The target is a Tox-REase-5 domain-containing protein from Burkholderiales.

Target sequence: MRTKDDAQAASRPVVDSQESCKPCPPATSGTKVRNNHGVNWPAYEYQARVTGFAFDTEACRWSDEWKWLANDYDGFRPGECLLQEAKGNYDQFLDGSIPRAQDFFQGWAPMIESAINRSKVVNDNPPTRLRYYFQGRLTYKKMARHLRFLRIESEYFP

Starting minibinder sequence: GIDDKEDYSFIAFRILKGLAKLEAEGVSLDDLDDESKEKIAREFYPESPLNKEEAVKLVRKHVKKIVEVLKQ

Co-folded model of the target and the binder:
């Protein structure tokens, strides 16, 4: 069902094959927000590289993100109707470089829970797309199957 | 953004690196003194946007629990 923003095309010309007249729900009802951060600055630098959104280049204390339907997404590309999630490199918890390091990574379950919630919202609102980007190859391999089951696009993007 | 558990995990890894170095130097991980905590805080430098005081505060907040988990 088209949104109110499509009302400007009431004449419905059919000749422009370069532009879609279909609404993009996150473009219509989402908004840019500025979010404060914790201390994992390498992950926020990666997020900014993936999304191209503004962030605090001096102290890495904030990033612009895209808020839509109660979720904050790291980025949004309106021309592709694509929401973006960037996951920094956590391979150091998977590669055995420091003994017992894997016992201290607490982010796996929250990542999966977040993906489940985002999948529900995105899949209920076509043509919206969601893609996860992973800086670490081992991190990507660990998460990719879960995302595939949730019908979320993902890629290794160092 | 990043979930609080991912932020904790990042902090814990840097502290684990510092603890491993102290152990290699023969320092007991029981009742770490302020000098040892400052050494651990150096694992956040030079790439950290945190100043020294902030890094030491994070170490003080988390190091005791991390050592307890390592002893299990």
């Amino acid at each position: 069902m088209r949104t109110k923003d499509d009302a400007q095309a009431a004449s419905r010309p059919v000749v422009d094959s370069q532009e879609s007249c279909k609404p993009c729900p996150p473009a219509t009802s989402g908004t840019k927000v500025r979010n404060n951060h914790g201390v994992n600055w390498p992950a926020y630098e990666y997020q900014a590289r993936v999304t191209g959104f503004a962030f605090d280049t001096e102290a890495c204390r904030w990033s612009d993100e895209w808020k839509w339907l109660a979720n904050d997404y790291d980025g949004f590309r309106p021309g592709e109707c694509l929401l973006q999630e960037a996951k920094g490199n956590y391979d150091q918890f998977l590669d055995g470089s420091i003994p017992r390091a894997q016992d201290f990574f607490q982010g796996w379950a929250p990542m999966i829970e977040s993906a489940i919630n985002r999948s529900k919202v995105v899949n209920d609102n076509p043509p919206t797309r969601l893609r996860y980007y992973f800086q670490g190859r081992l991190t990507y391999k660990k998460m990719a199957r879960h995302l595939r089951f949730l019908r979320i696009e993902s890629e290794y993007f160092p | 953004g990043i979930d609080d558990k991912e932020d904790y995990s990042f902090i814990a890894f840097r502290i684990l690196k510092g603890l491993a170095k102290l152990e290699a130097e023969g320092v007991s991980l029981d009742d770490l003194d302020d000098e040892s905590k400052e050494k651990i805080a150096r694992e956040f430098y030079p790439e950290s946007p945190l100043n020294k005081e902030e890094a030491v505060k994070l170490v003080r907040k988390h190091v005791k629990k991390i050592v307890e988990v390592l002893k299990q």

All structures and effects are computational: prediction, not an assay, decides each outcome.

## Mutant 1

Three substitutions in helix 1 of the starting binder, lysine 5 to phenylalanine, aspartate 7 to serine and phenylalanine 10 to tyrosine, are together predicted to be strongly deleterious. Originally, Lys5 lies against target Gln106 and Pro110, Asp7 hydrogen-bonds to the backbone of target Asn40, and Phe10 covers target Val39 through Pro42. The mutant cannot be placed reliably, so the cause is unresolved. The starting design remains the template, the best design so far, from which mutants are made.

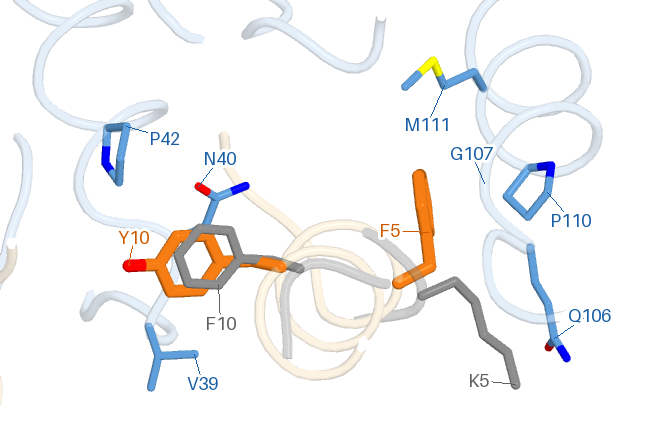
Phenylalanine 10 to tyrosine and lysine 5 to phenylalanine (old side chains gray, new orange), with target Val39, Pro42 and Pro110 (blue). Here and below, any dashes link polar atoms that lie close in one sampled model; a bond that most other predictions lack is treated as absent in the text.

## Mutant 2

Changing lysine 5 to proline, serine 9 to aspartate and glutamate 47 to lysine gives a much poorer predicted binder. In helix 1, Ser9 hydrogen-bonds to the target backbone at Phe104 and Gln106. Asp9 bonds at Gln106 and Gly107 instead and puts a charge against target Phe93 and Phe105, possibly at a desolvation cost. Pro5 retains only target Pro110, while Lys47, in a loop, meets target Trp41.

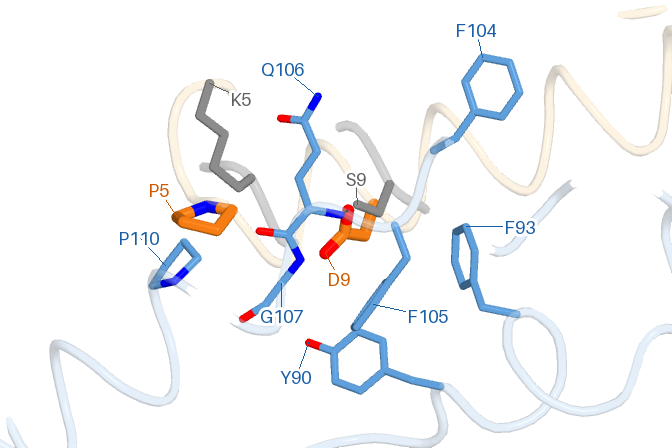
Serine 9 to aspartate and lysine 5 to proline, with target Phe93, Phe105, Gln106 and Pro110.

## Mutant 3

Glycine 1 to alanine, proline 49 to methionine and isoleucine 66 to phenylalanine are expected to hurt severely in combination. In the template, the N-terminal Gly1 backbone bonds to target Glu65 and Asp74, loop residue Pro49 rests on target Trp41 and Ala59, and Ile66 in helix 3 meets target Phe104. All three residues grow, but no dependable complex emerges to confirm crowding.

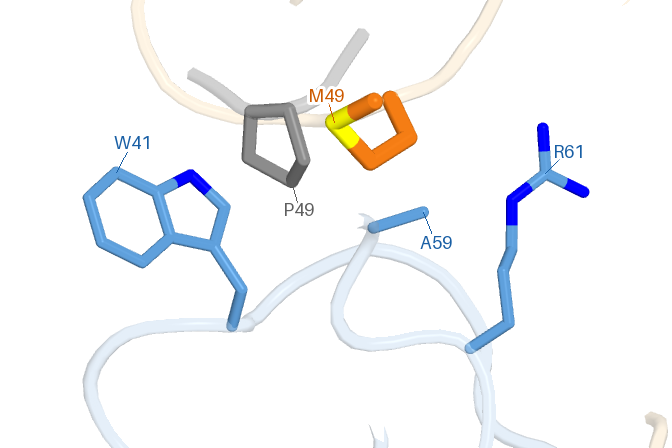
Proline 49 to methionine, with target Trp41, Ala59 and Arg61.

## Mutant 4

With glutamate 6 to threonine, tyrosine 8 to asparagine and serine 48 to leucine, the design is a far poorer predicted binder. Template Glu6 forms a salt bridge with target Lys87 and a hydrogen bond with target Tyr90, while Tyr8 and Ser48 contact target Gln106 and Trp41, respectively. Uncharged threonine cannot supply the salt bridge, although the mutant's uncertain placement leaves this explanation tentative.

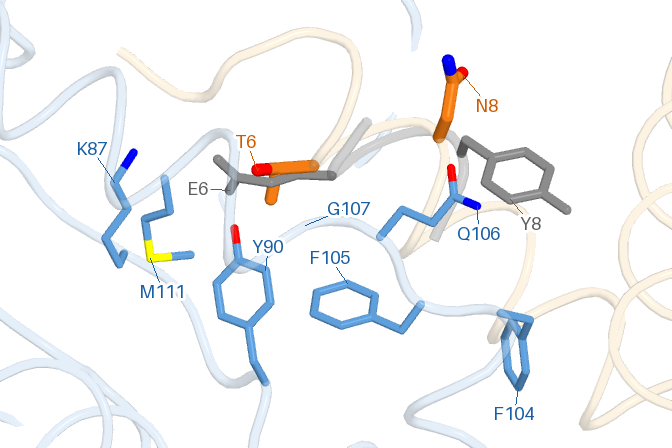
Glutamate 6 to threonine and tyrosine 8 to asparagine, with target Lys87, Tyr90 and Gln106.

## Mutant 5

The combination of phenylalanine 10 to isoleucine, leucine 16 to proline and isoleucine 66 to leucine is predicted to be highly deleterious. It removes the ring lying across target Val39 through Pro42 and alters two neighbours of target Phe104. Proline, lacking a backbone amide hydrogen, may also disrupt helix 1. No trustworthy binding mode is available to separate these effects.

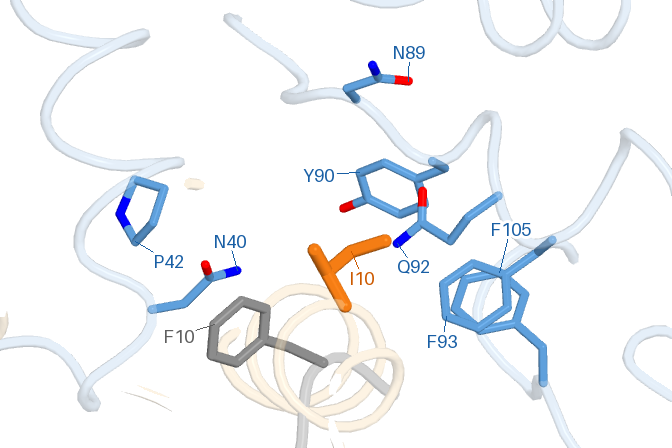
Phenylalanine 10 to isoleucine, with target Asn40, Pro42, Tyr90 and Phe93.

## Mutant 6

Serine 9 to glutamine, alone, is expected to hurt greatly. Ser9 sits against target Phe93 and Phe105, within bonding distance of the target backbone. The mutant has no convincing placement, but a reasonable inference is that glutamine is too long for this space.

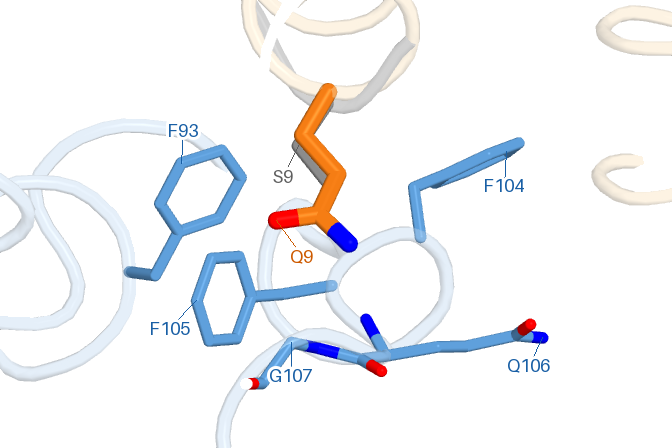
Serine 9 to glutamine, with target Phe93 and Phe104 through Gly107.

## Mutant 7

Shortening glutamate 6 to aspartate yields a poorer predicted binder. Asp6 loses the links to target Lys87 and Tyr90 and only grazes target Asn40 and Gln106. Binder Gly1 and Ile2 also lose contacts. Since the charge is unchanged, side-chain reach appears to matter here.

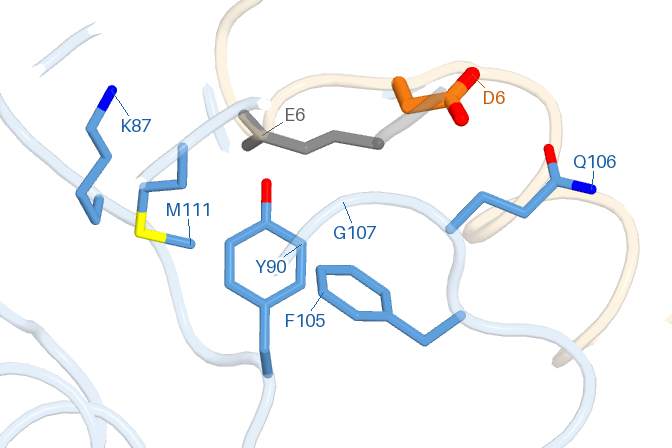
Glutamate 6 to aspartate, with target Lys87, Tyr90 and Gln106.

## Mutant 8

Lengthening aspartate 7 to glutamate yields a better predicted binder. Asp7 touches target Gly38 and bonds to the backbone of target Asn40. Glu7 keeps both interactions, lies against Asn40 and adds a bond to the backbone of target Val39. The extra methylene probably positions the carboxylate better along this target loop. Elsewhere, binder Pro49 gains a backbone bond to target Arg61 and leaves target Ala59, and binder Asp3 leaves target Pro110. This mutant becomes the template.

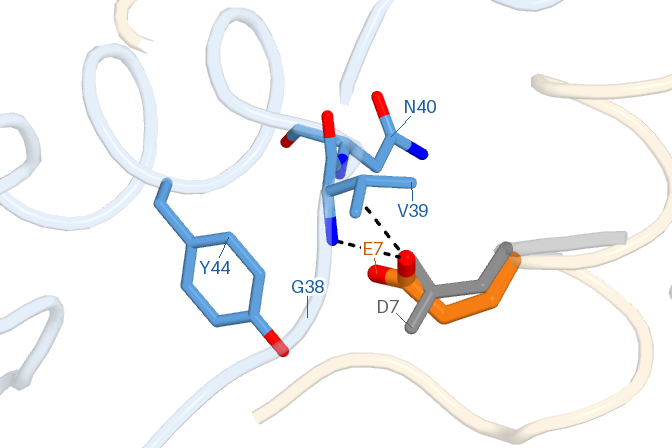
Aspartate 7 to glutamate, with target Gly38, Val39, Asn40 and Tyr44.

## Mutant 9

Lysine 5 to serine, glutamate 7 to aspartate and serine 9 to aspartate are jointly predicted to be very deleterious. Ser5 makes only glancing contact with target Gln106 and Pro110, and Asp9 again sets a charge against target Phe93 and Phe105. Asp7 reverses the previous substitution yet bonds to both target Val39 and Asn40, so the Val39 bond alone may not explain the advantage of glutamate.

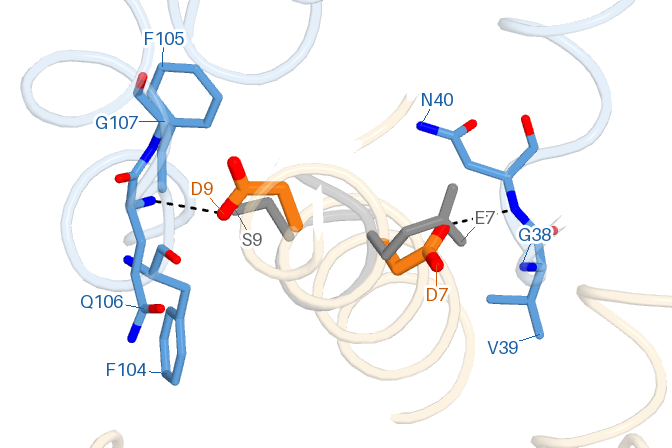
Serine 9 to aspartate and glutamate 7 to aspartate, with target Val39, Asn40, Phe105 and Gln106.

## Mutant 10

Substituting phenylalanine 13 to alanine, lysine 17 to isoleucine and glutamine 72 to histidine is expected to hurt badly. From helix 1, Phe13 spans target Gln92, Phe93, Ile98 and Ala101, whereas Ala13 reaches only Phe93. Ile17 gives up the lysine's contact with target Ile98, and the binder's C-terminal residue stays peripheral. Lost hydrophobic coverage is a plausible cause.

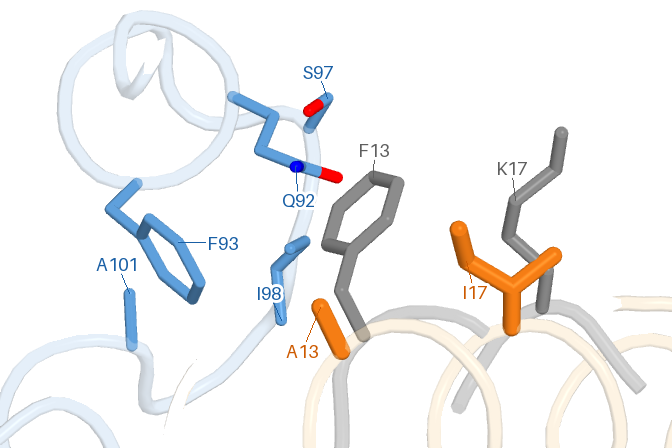
Phenylalanine 13 to alanine and lysine 17 to isoleucine, with target Gln92, Phe93 and Ile98.

## Mutant 11

Glutamate 6 to serine, tyrosine 8 to phenylalanine and glutamate 54 to aspartate produce a much poorer predicted binder. Ser6 still bonds to target Tyr90 but cannot form the salt bridge with target Lys87, and Asp54 in helix 3 loses the one with target Arg61. Phe8 shifts from target Gln106 to Phe104. The missing charge pairs probably contribute.

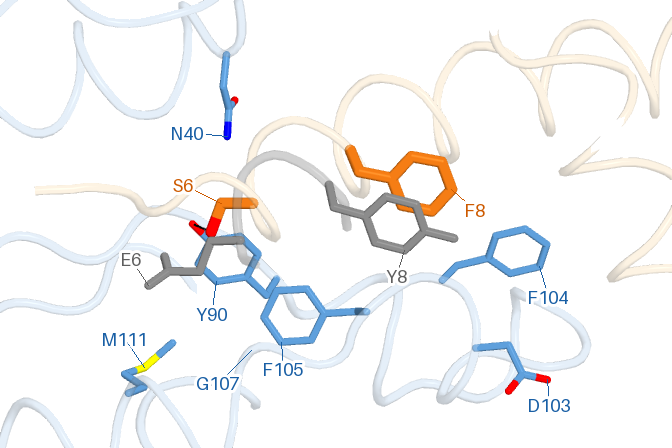
Glutamate 6 to serine and tyrosine 8 to phenylalanine, with target Tyr90 and Phe104.

## Mutant 12

Together, glycine 1 to isoleucine, leucine 16 to phenylalanine and asparagine 51 to tyrosine are predicted to be strongly deleterious. The backbone bonds from Gly1 to target Gln47, Glu65 and Asp74 disappear, and nonpolar Ile1 lies against target Glu65 and Asp72, a likely mismatch. Phe16 keeps target Phe104 but not Ala101. A new contact between Tyr51 and target Trp41 does not compensate.

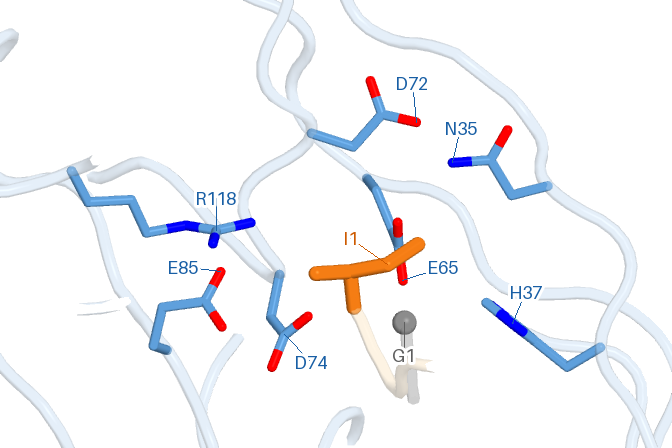
Glycine 1 to isoleucine, with target Glu65, Asp72 and Asp74.

## Mutant 13

The mutant carrying isoleucine 2 to lysine, serine 9 to arginine and phenylalanine 13 to leucine is a far poorer predicted binder. It adds charge where Ile2 lies on target Ala43 and Tyr44, and removes the ring beside target Ile98. Arginine, like glutamine, may overfill position 9, but the complex is too uncertain to assign new contacts.

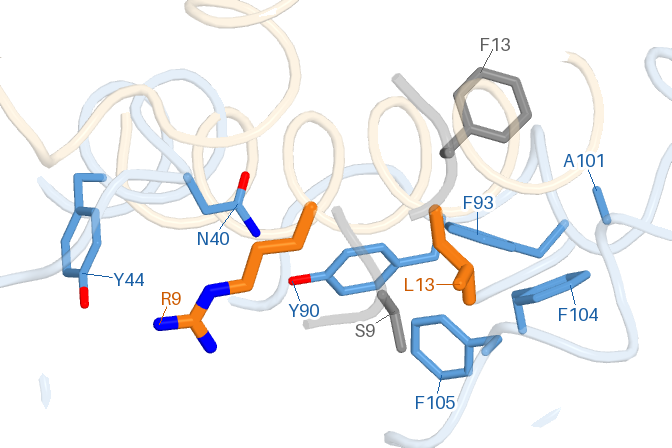
Serine 9 to arginine and phenylalanine 13 to leucine, overlaid on the template's pose, with target Phe93, Phe104 and Phe105.

## Mutant 14

Lysine 5 to alanine, glutamate 47 to aspartate and proline 49 to alanine are predicted to be neutral as a group. Ala5 still meets target Gln106 and Pro110, Asp47 and Ala49 both rest on target Trp41, and Ala49 preserves the backbone bond to target Arg61. The original side chains appear replaceable, but the template is unchanged.

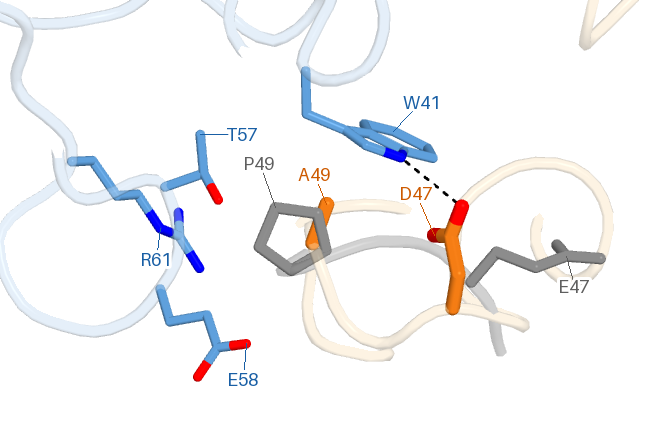
Proline 49 to alanine and glutamate 47 to aspartate, with target Trp41, Thr57 and Arg61.

## Mutant 15

Combining isoleucine 2 to serine, serine 9 to aspartate and glutamine 72 to lysine is expected to hurt severely. Ser2 loses target Ala43 but bonds to target Asn40, and Lys72, like the glutamine, only brushes target Arg100. Asp9 once more abuts target Phe93 and Phe105. Every mutant containing it fares very poorly, which implicates it, although it is never tested alone.

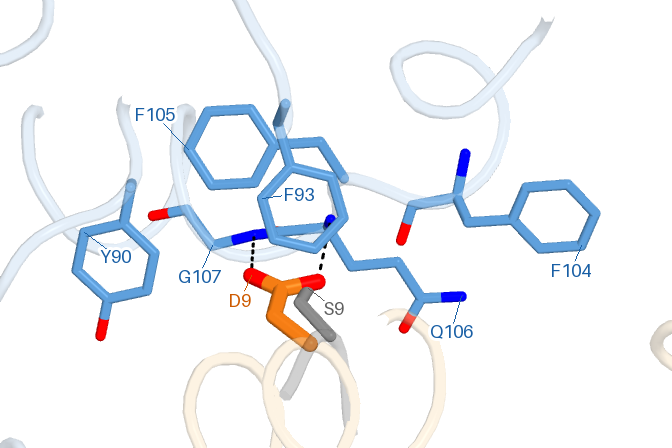
Serine 9 to aspartate, with target Phe93, Phe105, Gln106 and Gly107.

## Mutant 16

Lysine 37 to leucine, in helix 2, is predicted to be deleterious. Neither residue contacts the target consistently, so the interface offers no explanation.

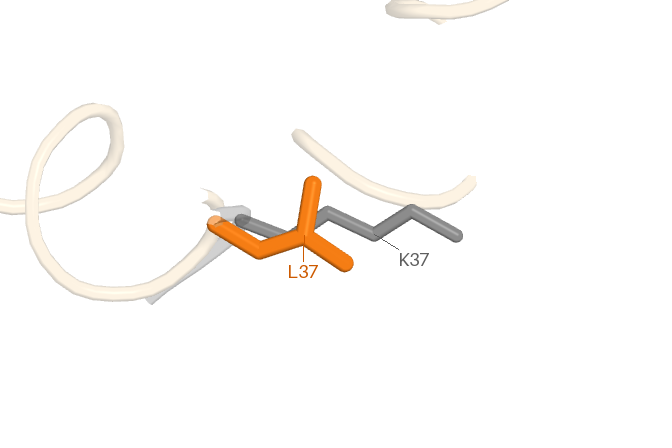
Lysine 37 to leucine, with no target residue near enough to draw.

## Mutant 17

Changing lysine 5 to glycine, serine 9 to glycine and glutamate 47 to arginine is expected to help. The Lys5 packing and Ser9 hydrogen bonds give way to light contact around target Phe104 and Phe105, and Arg47 loses the backbone bond to target Trp41. However, binder Asp3, Glu6 and Tyr8 gain contacts with target Pro110, Phe105 and Phe104, respectively. Farther along helix 1, Phe13 and Leu16 leave target Ala101, and Lys17 leaves target Ile98.

The glycines may let the start of the helix settle closer to the target loop, though no substitution can be credited individually. All three join Glu7 in the new template.

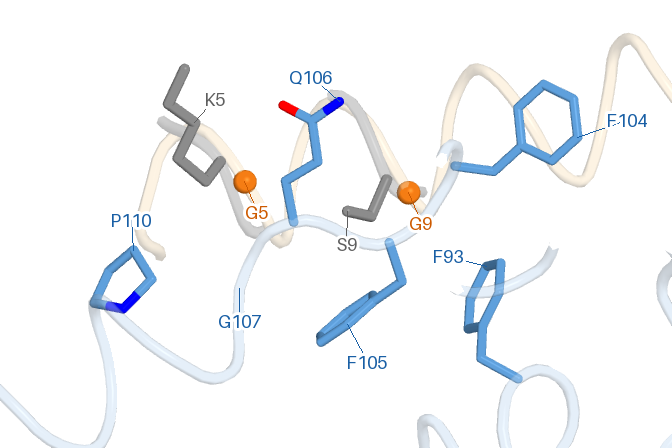
Serine 9 to glycine and lysine 5 to glycine, with target Phe93, Phe104 through Gly107, and Pro110.

## Mutant 18

Trimming leucine 16 to alanine gives a much poorer predicted binder. Both residues touch target Phe104, so no lost partner explains the drop. The lone methyl group presumably buries less of the aromatic ring.

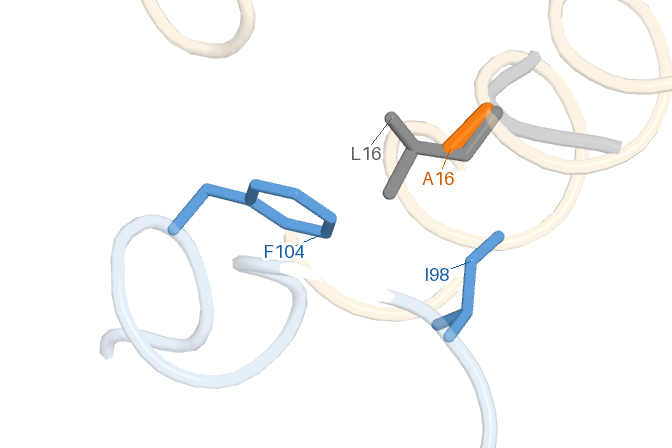
Leucine 16 to alanine, with target Ile98 and Phe104.

## Mutant 19

Isoleucine 66 to valine is predicted to be neutral. Valine is also branched and hydrophobic, and it retains the contact with target Phe104, suggesting that the extra carbon is dispensable. The template keeps Ile66.

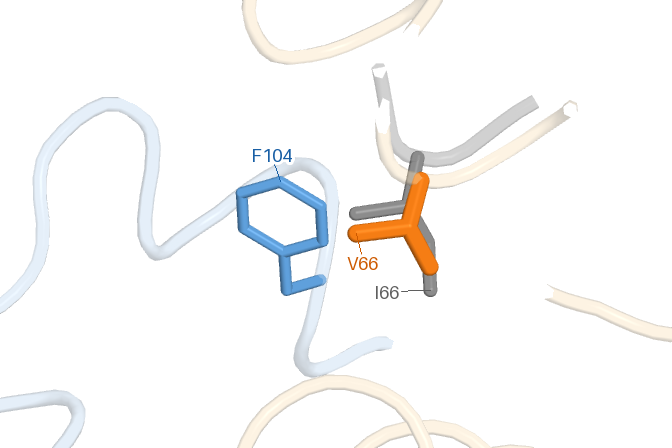
Isoleucine 66 to valine, with target Phe104.

## Final design and target preferences

The best design is mutant 17, a far better predicted binder than the start, with a confidently modelled interface. It carries lysine 5 to glycine, aspartate 7 to glutamate, serine 9 to glycine and glutamate 47 to arginine.

Final sequence: GIDDGEEYGFIAFRILKGLAKLEAEGVSLDDLDDESKEKIAREFYPRSPLNKEEAVKLVRKHVKKIVEVLKQ

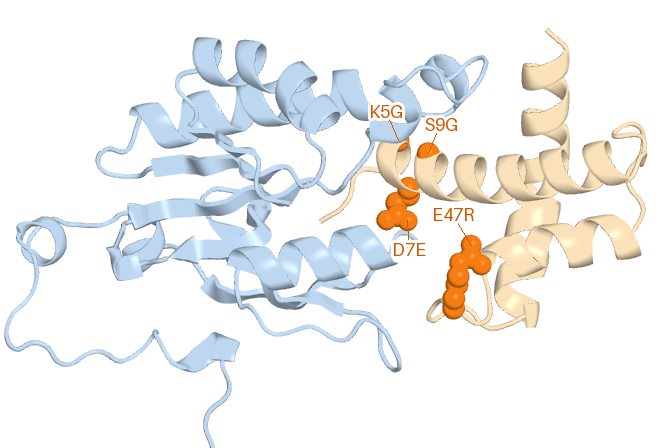
The final complex, with the target pale blue, the binder pale orange and side chains that differ from the start as orange spheres.

The predictions favor an interface centred on binder helix 1, with glutamate rather than aspartate at positions 6 and 7. Glu6 reaches target Lys87 and Tyr90, while Glu7 bonds to target Tyr44 and the backbone of target Val39 and Asn40. Position 9 does best small and uncharged: the best design pairs glycine there with glycine at position 5, whereas all mutants with glutamine, aspartate or arginine at position 9 fare very poorly.

They also favor keeping the hydrophobic contacts. Target Phe104 is surrounded by binder Tyr8, Ala12, Leu16, Ile66, Val69 and Leu70; valine suffices at position 66, but alanine does not at position 16. Evidence from combined substitutions, which is less direct, supports aromatic Phe10 over target Val39 through Pro42, Phe13 against target Gln92 and Ile98, Gly1 beside target Glu65 and Asp74, and Glu54 paired with target Arg61. Binder loop positions 47 and 49 tolerate some change. The predictions argue against shortening the interface glutamates, adding bulk at position 1, adding bulk or charge at position 9, and shrinking the large hydrophobic side chains of helix 1.